Design review of a nanobody against a Fido domain protein

The target is a Fido domain-containing protein from Enterobacteriaceae, possibly one domain of a larger chain. Its site combines a largely hydrophobic helical surface with a neighboring acidic loop.

Target sequence: MNYNFLAPELVIQLHDSILAITKGLPGVKEPELVEAVCSRVLNLAHYEGIDDVYTLAAMYLVAIARGHVFNDANKRTAAAAALFFLADNGIDTPDFMRLSEPTVLAAQGLMTVDDIAAVLRTL

Starting nanobody (VHH): AVQLQASGGGFVQPGGSLRLSCAASGFHFRLYDIGWFRQAPGKEREFVSAISAILGKTYYADSVKGRFTISRDNSKNTVYLQMNSLRAEDTATYYCAAMFFAAPNYGEESEYVYWGQGTQVTVSS

The two are predicted to dock like this:
Amino acid sequence: MNYNFLAPELVIQLHDSILAITKGLPGVKEPELVEAVCSRVLNLAHYEGIDDVYTLAAMYLVAIARGHVFNDANKRTAAAAALFFLADNGIDTPDFMRLSEPTVLAAQGLMTVDDIAAVLRTL
Amino acid sequence: AVQLQASGGGFVQPGGSLRLSCAASGFHFRLYDIGWFRQAPGKEREFVSAISAILGKTYYADSVKGRFTISRDNSKNTVYLQMNSLRAEDTATYYCAAMFFAAPNYGEESEYVYWGQGTQVTVSS
Repeated sequence: MNYNFLAPELVIQLHDSILAITKGLPGVKEPELVEAVCSRVLNLAHYEGIDDVYTLAAMYLVAIARGHVFNDANKRTAAAAALFFLADNGIDTPDFMRLSEPTVLAAQGLMTVDDIAAVLRTL
Repeated sequence: AVQLQASGGGFVQPGGSLRLSCAASGFHFRLYDIGWFRQAPGKEREFVSAISAILGKTYYADSVKGRFTISRDNSKNTVYLQMNSLRAEDTATYYCAAMFFAAPNYGEESEYVYWGQGTQVTVSS
């Protein structure tokens, strides 16, 4: 397992930056939720042998978009987390604007982790 | 408060070198691409160079390619622009600016959300 996984404080920093741009409501509903998301992705990669970088990025997106981790901007933070994970692991995503609709659909339960991973491969 | 402090400008002869610095505070520097723009009197501001937040990819306007080198030091929240082989047409006020890492176009001023005050570079005999 050689990927750089997201630290909880990094996910919070992504959210802070998005709020500064969009003037949303600040704060984390429960800091333990951010930690739980990050731990779940790491544990699934380690114990279930998930080593596909796009699947791991999609796990961050879906968990954050559905998890109501923040008071505001969950969908944008979810997308940014997936994109940051890919970039921090050497994968550029020049078409990232196409992630917007899939993120909304994932938040609604209409796209799965595997669906999001397939989209991420095309960016 | 967000600050981007550009410095290192000055007067230099043609063929000379200068190193500009852009020191950042008040935002999560590592999450932002940093760009340099310049504006000569009476002209529109133009893109000079940018460096991406995470991968450190560098971009240059054709007019400066091969002469200017951009770099970043995340431990100091600072971006540098090394300017070699300076020419009279490089005379301008140089501004640094920041955009969130997921913005689509490094050369588009409207993508940059934070701007510095600028530093003057004058290239003359």

All structures and binding changes here are computed predictions, not measurements. Numbering runs sequentially along each chain and follows no antibody scheme. Each step edits the parent sequence, meaning the best design so far. Edited residues are always the binder's, and the residues they contact are the target's.

1. Phe101Met changes a CDR3 ring lying against target Leu14, Ala80, Leu83 and Phe84, and Tyr114Leu changes a residue that grazes Ala20. Given these edits, predicted binding drops sharply. The variant cannot be placed reliably. Methionine may fill this hydrophobic patch less well than a flat ring.

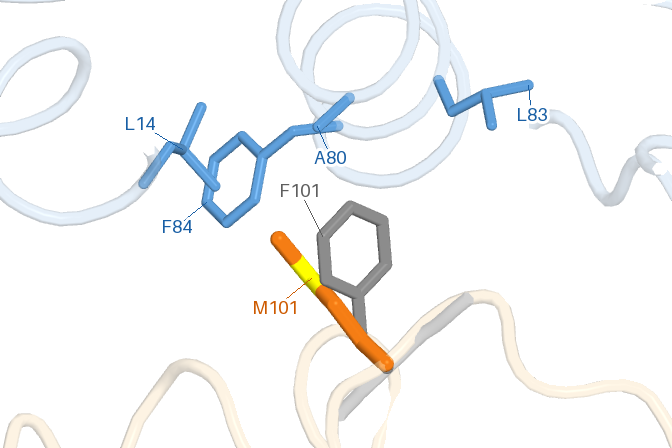
Phe101Met is overlaid on the parent pose near target Leu14, Ala80, Leu83 and Phe84, with the old side chain gray, the new one orange and target residues blue. In every panel, a dashed line is a polar contact in that particular model; the text goes by what most predictions agree on, which may be fewer bonds.

2. Leu31Ile alters a CDR1 contact with target Gln13, Leu14 and Phe84, while Phe101Tyr adds a hydroxyl to the ring on the hydrophobic patch. If these edits are made, the binder is expected to bind far worse. No dependable pose emerges. Burying a hydroxyl or moving the leucine's branch point could each disturb the fit.

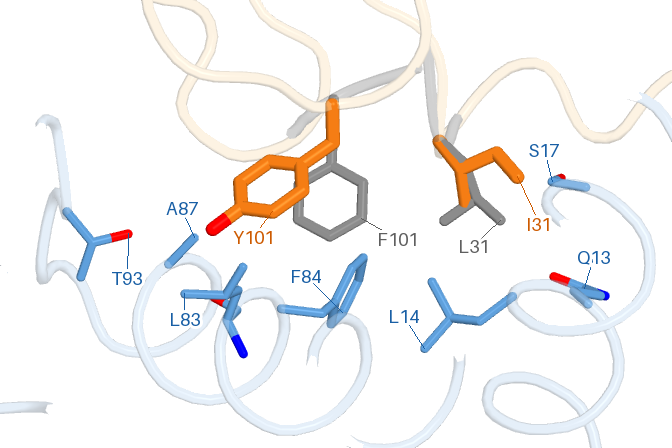
Phe101Tyr and Leu31Ile are overlaid on the parent pose near target Gln13, Leu14, Leu83 and Phe84.

3. Ala103Tyr and Pro104Leu replace CDR3 residues that respectively brush and rest against target Phe96. The predicted result is a loss in binding relative to the parent sequence. The new contacts are uncertain, but the bulkier pair may distort the loop.

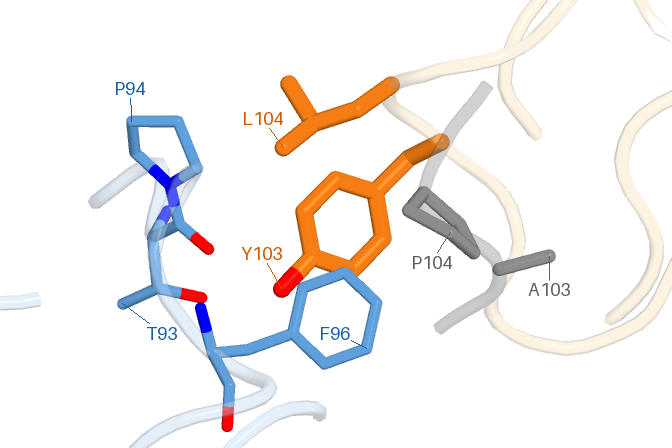
Ala103Tyr and Pro104Leu are overlaid on the parent pose near target Thr93, Pro94 and Phe96.

4. Leu55Arg changes a CDR2 contact with target Gly90 and Asp92, while Ala102Val and Ala103Leu enlarge residues beside Phe96. The modelled complex binds far more tightly, and all three edits carry forward. Arg55 keeps Gly90, forms a salt bridge with Asp92 and hydrogen-bonds to the Ala87 backbone. Val102 reaches Ala80 and Leu83 as well as Phe96. Leu103 has no lasting partner, and binder Pro104 leaves Phe96. Charge pairing and fuller hydrophobic packing may both contribute.

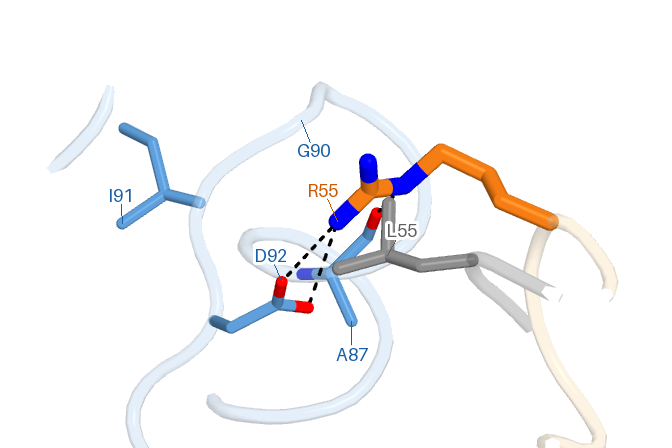
Leu55Arg is shown with target Ala87, Gly90 and Asp92.

5. Ile54Ser shrinks a side chain touching target Phe84, Ala87 and Asp88, and Phe101Ser takes the ring off the hydrophobic patch. Predicted binding falls steeply. There is no reliable pose, plausibly because small polar serines leave the nonpolar surface uncovered.

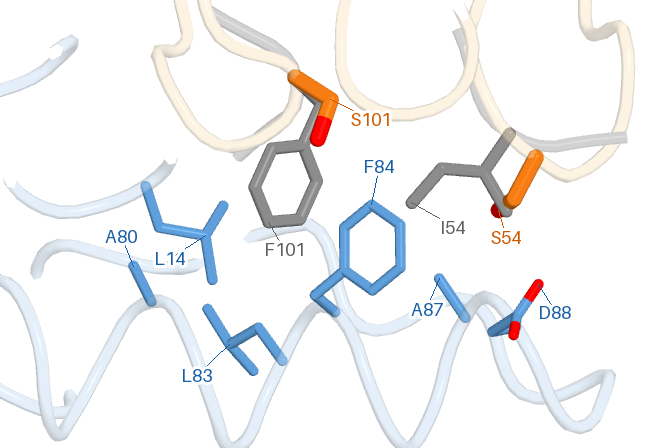
Phe101Ser and Ile54Ser are shown with target Leu14, Leu83, Phe84 and Ala87.

6. Tyr32Thr replaces a ring that hydrogen-bonds to target Ser17 and touches Ile21. Arg55Ile removes the charge paired with Asp92, and Phe101Thr removes the ring beside Phe84. With these edits, the binder is predicted to bind much worse. Its placement is unresolved, and any of the three losses could be responsible.

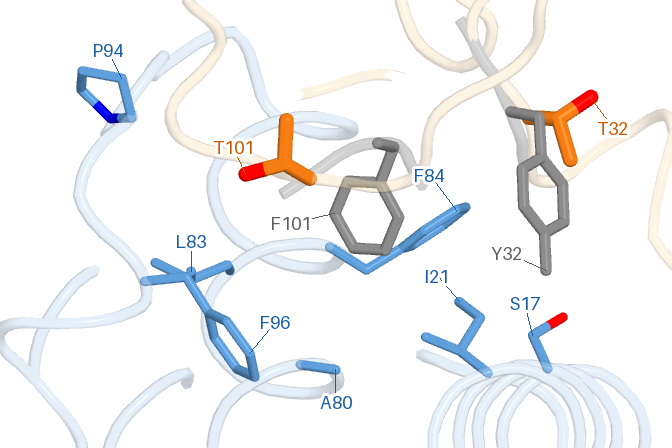
Phe101Thr and Tyr32Thr are overlaid on the parent pose near target Ser17, Ile21, Leu83 and Phe84.

7. Arg55Glu and Lys57Tyr replace both salt-bridge partners of target Asp92, while Leu103Tyr changes a residue without a stable contact. The computed result is a large loss in binding. No trustworthy pose is found. Putting an acid where two positive charges meet an aspartate probably turns attraction into repulsion.

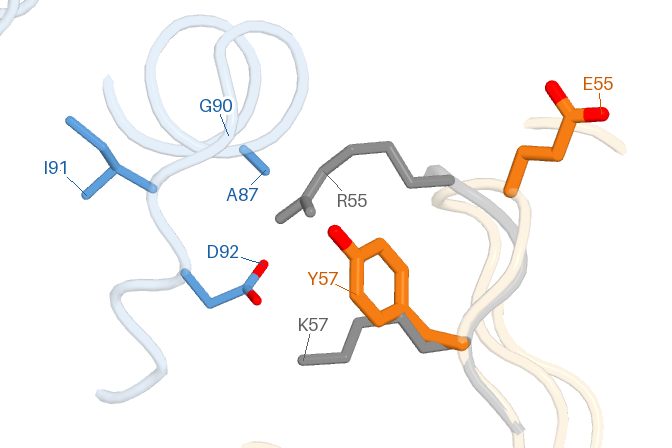
Arg55Glu and Lys57Tyr are overlaid on the parent pose near target Ala87, Gly90 and Asp92.

8. Ser52Thr alters a CDR2 residue with no regular partner, and Pro104Arg alters one now resting on target Pro94. The modelled complex binds more tightly, so both edits are kept. Thr52 still has no partner, and Arg104 stays on Pro94. These contacts do not explain the gain, though positive charge may suit the acidic loop.

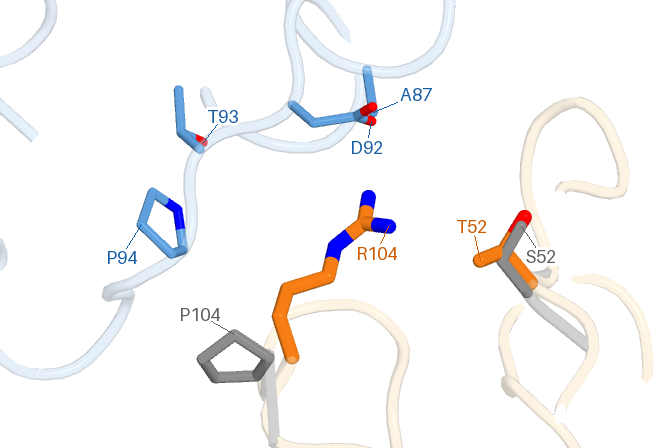
Pro104Arg and Ser52Thr are shown with target Asp92, Thr93 and Pro94.

9. Tyr32Phe removes the hydroxyl from a ring against target Ser17 and Ile21, and Leu103Arg puts a charge at an unengaged position. Predicted binding rises, and both edits join the parent sequence. Phe32 keeps the same neighbors. Arg103 lies along Asp95 and Phe96 and forms a salt bridge with Asp95, while binder Val102 gains a backbone-to-backbone hydrogen bond with Phe96. The benefit could come from the less polar ring, the better-anchored loop or both.

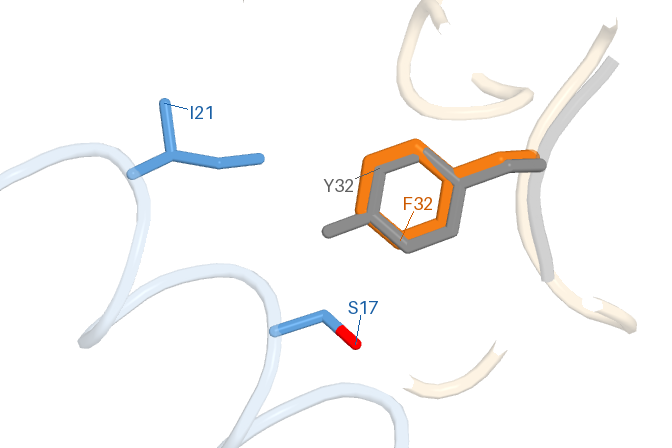
Tyr32Phe is shown with target Ser17 and Ile21.

10. Asp33Thr changes a CDR1 residue with no persistent contact, and Arg103Ala trims the side chain on target Asp95 and Phe96. If both are made, the binder is expected to bind about equally well, and neither is kept. Neither new residue engages the target, and binder Val102 loses its backbone bond. Binder Arg55 may compensate by regaining its Asp92 salt bridge, touching Ala87 and bonding to the Gly90 backbone.

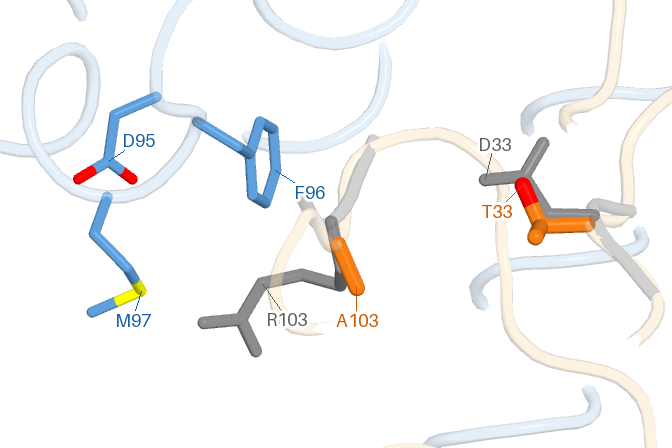
Arg103Ala and Asp33Thr are shown with target Asp95, Phe96 and Met97.

11. Phe100Gln replaces a ring among target Leu14, Ser17, Ile18 and Ile21, and Arg103Glu reverses the charge facing Asp95. The predicted result is a large loss in binding. The pose is uncertain, but glutamine probably suits this nonpolar surface poorly, and glutamate may repel the aspartate.

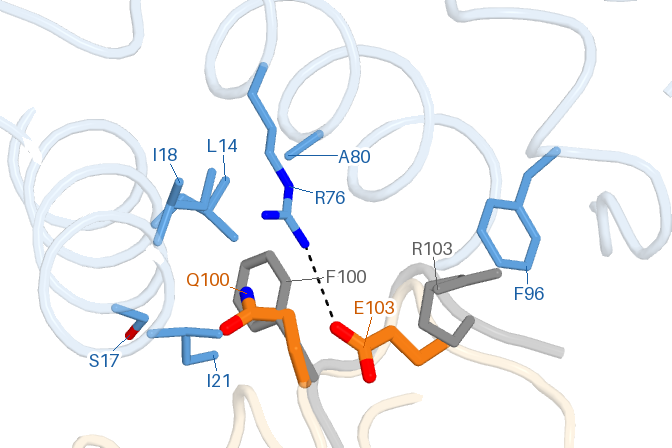
Phe100Gln and Arg103Glu are shown with target Leu14, Ile18, Ile21 and Phe96.

12. Ile54Trp enlarges the residue on target Phe84, Ala87 and Asp88, and Arg55Ile replaces the one on Gly90. The modelled complex binds far less tightly. Trp54 keeps Phe84 and Ala87, and Ile55 meets Asp92. Elsewhere in the binder, Lys57 loses its salt bridge, Val102 its backbone bond and Arg103 its packing against Asp95. The bulky indole may shift the binder, and isoleucine offers the acidic loop no charge.

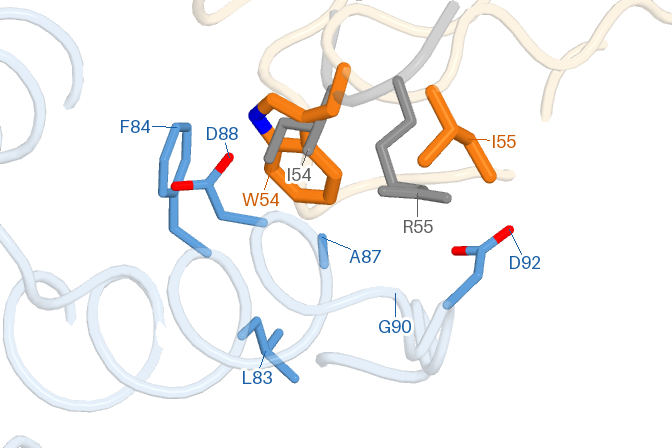
Ile54Trp and Arg55Ile are shown with target Phe84, Ala87, Gly90 and Asp92.

13. His28Gln changes a CDR1 contact with target Gln13, and Phe101Glu swaps the ring on the hydrophobic patch for an acid. Predicted binding drops heavily. No convincing pose remains, likely because burying a charge among nonpolar side chains is costly.

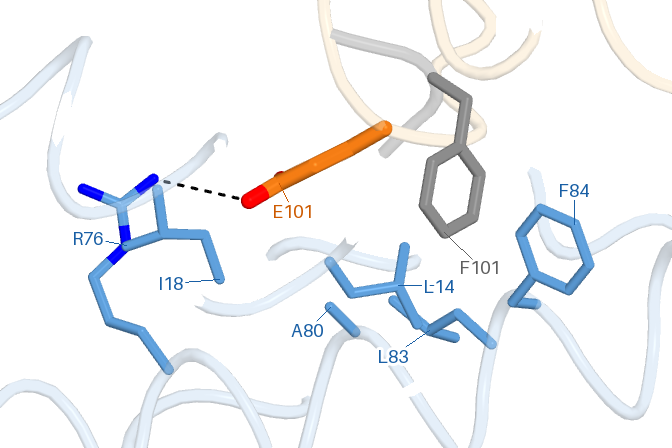
Phe101Glu is shown with target Leu14, Ala80, Leu83 and Phe84.

14. Arg55Ser shortens the residue on target Gly90, and Val102Ala shortens the one on Ala80, Leu83 and Phe96. With both made, the binder is expected to bind worse. Ser55 holds no stable contact. Ala102 retains Phe96 and the backbone bond but loses Ala80 and Leu83, and binder Arg103 stops packing against Asp95. Both new side chains seem too short for their places.

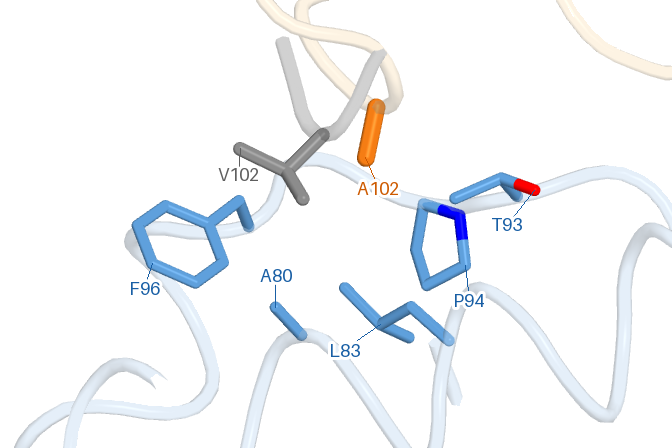
Val102Ala is shown with target Ala80, Leu83 and Phe96.

15. His28Thr changes the contact with target Gln13. Arg104Thr replaces a residue that now touches Pro94 and hydrogen-bonds to Asp95 and the Thr93 backbone. Predicted binding is roughly at parity with the parent sequence, which is retained. Thr28 still meets Gln13, and Thr104 keeps only Asp95, including the bond from its own backbone. New links from binder Arg30 to Gln13 and binder Arg55 to Asp92 may offset the losses.

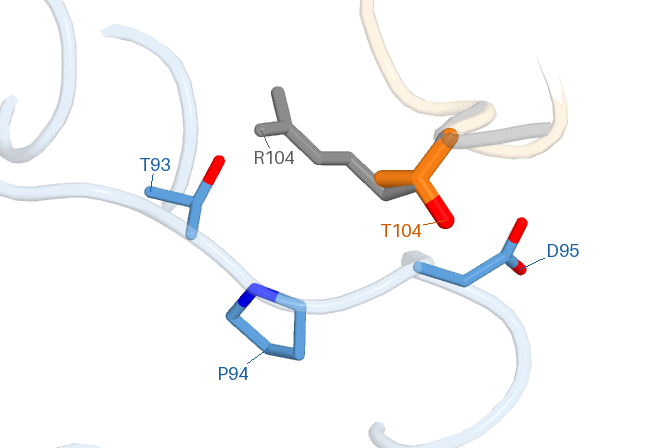
Arg104Thr is shown with target Thr93, Pro94 and Asp95.

16. Phe32Tyr restores the hydroxyl near target Ser17 and Ile21, Ile54Phe enlarges the residue on Phe84, Ala87 and Asp88, and Arg55Lys changes the one on Gly90. The modelled complex binds less tightly. Tyr32 hydrogen-bonds to Ser17 but leaves Ile21, Phe54 keeps the same partners, and Lys55 bonds to the Gly90 backbone. Binder Phe101 loses Ala80, so the new hydrogen bonds may not repay poorer hydrophobic packing.

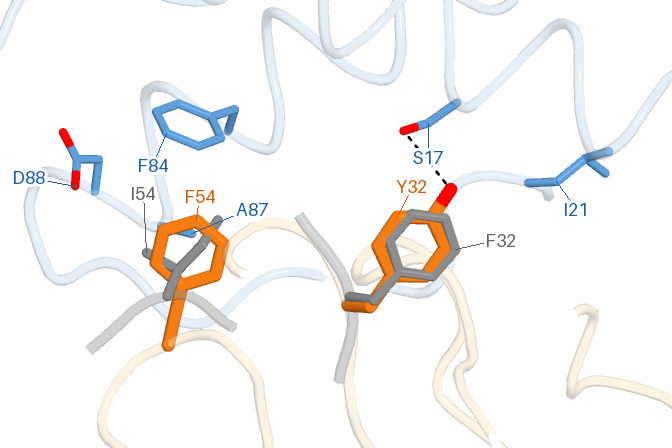
Ile54Phe and Phe32Tyr are shown with target Ser17, Ile21, Phe84 and Ala87.

17. Arg103Gly and Arg104Ile remove both arginines lying along the target from Thr93 to Phe96. Predicted binding drops. Gly103 disengages, Ile104 touches only Pro94, and binder Val102 loses Ala80 and its backbone bond, although binder Arg55 regains bonds to Ala87 and Asp92. Each arginine proves replaceable in step 10 or 15, so the cost may come from releasing Asp95 at both positions or from glycine's flexibility.

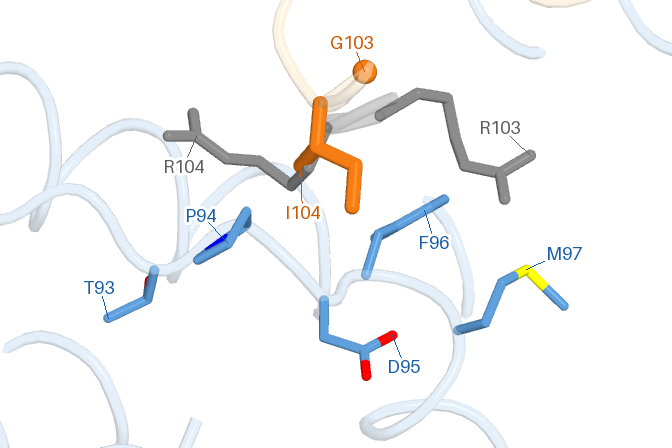
Arg104Ile and Arg103Gly are shown with target Thr93, Pro94, Asp95 and Phe96.

The best design comes from step 9 and carries Tyr32Phe, Ser52Thr, Leu55Arg, Ala102Val, Ala103Arg and Pro104Arg relative to the start. It is predicted to bind far better than the starting nanobody, through a confidently modelled interface.

Final sequence: AVQLQASGGGFVQPGGSLRLSCAASGFHFRLFDIGWFRQAPGKEREFVSAITAIRGKTYYADSVKGRFTISRDNSKNTVYLQMNSLRAEDTATYYCAAMFFVRRNYGEESEYVYWGQGTQVTVSS

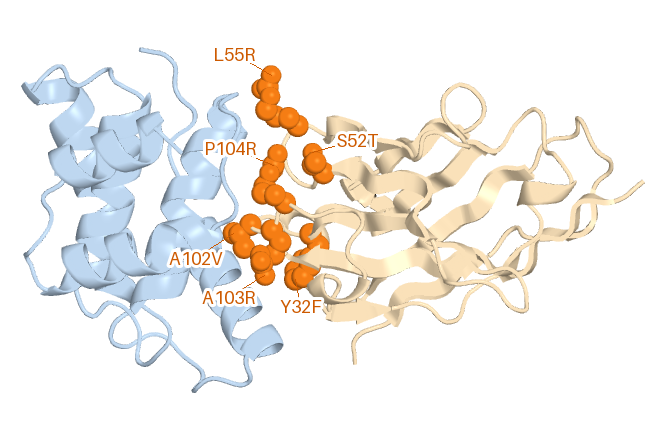
The final complex is shown with the target pale blue, the binder pale orange and side chains that differ from the start as orange spheres.

The predictions favor a closely fitted hydrophobic center, although no step isolates a single edit. Binder Phe100 and Phe101 cover target Leu14, Ile18, Ile21, Ala80, Leu83 and Phe84, and every variant replacing either ring fares far worse. Around them, the favored binder residues are leucine at 31, phenylalanine at 32, isoleucine at 54 and valine at 102, which reaches surface that alanine misses.

At the acidic edge, the predictions favor positive side chains: binder Arg55 and Lys57 near target Asp92, and binder Arg103 and Arg104 near target Asp95. Either of the latter pair appears replaceable while the other remains, and binder position 28 tolerates threonine. The changes to avoid in the binder are small or polar residues at 100 and 101, aromatic bulk or serine at 54, loss of positive charge at 55, and acids facing the target's aspartates.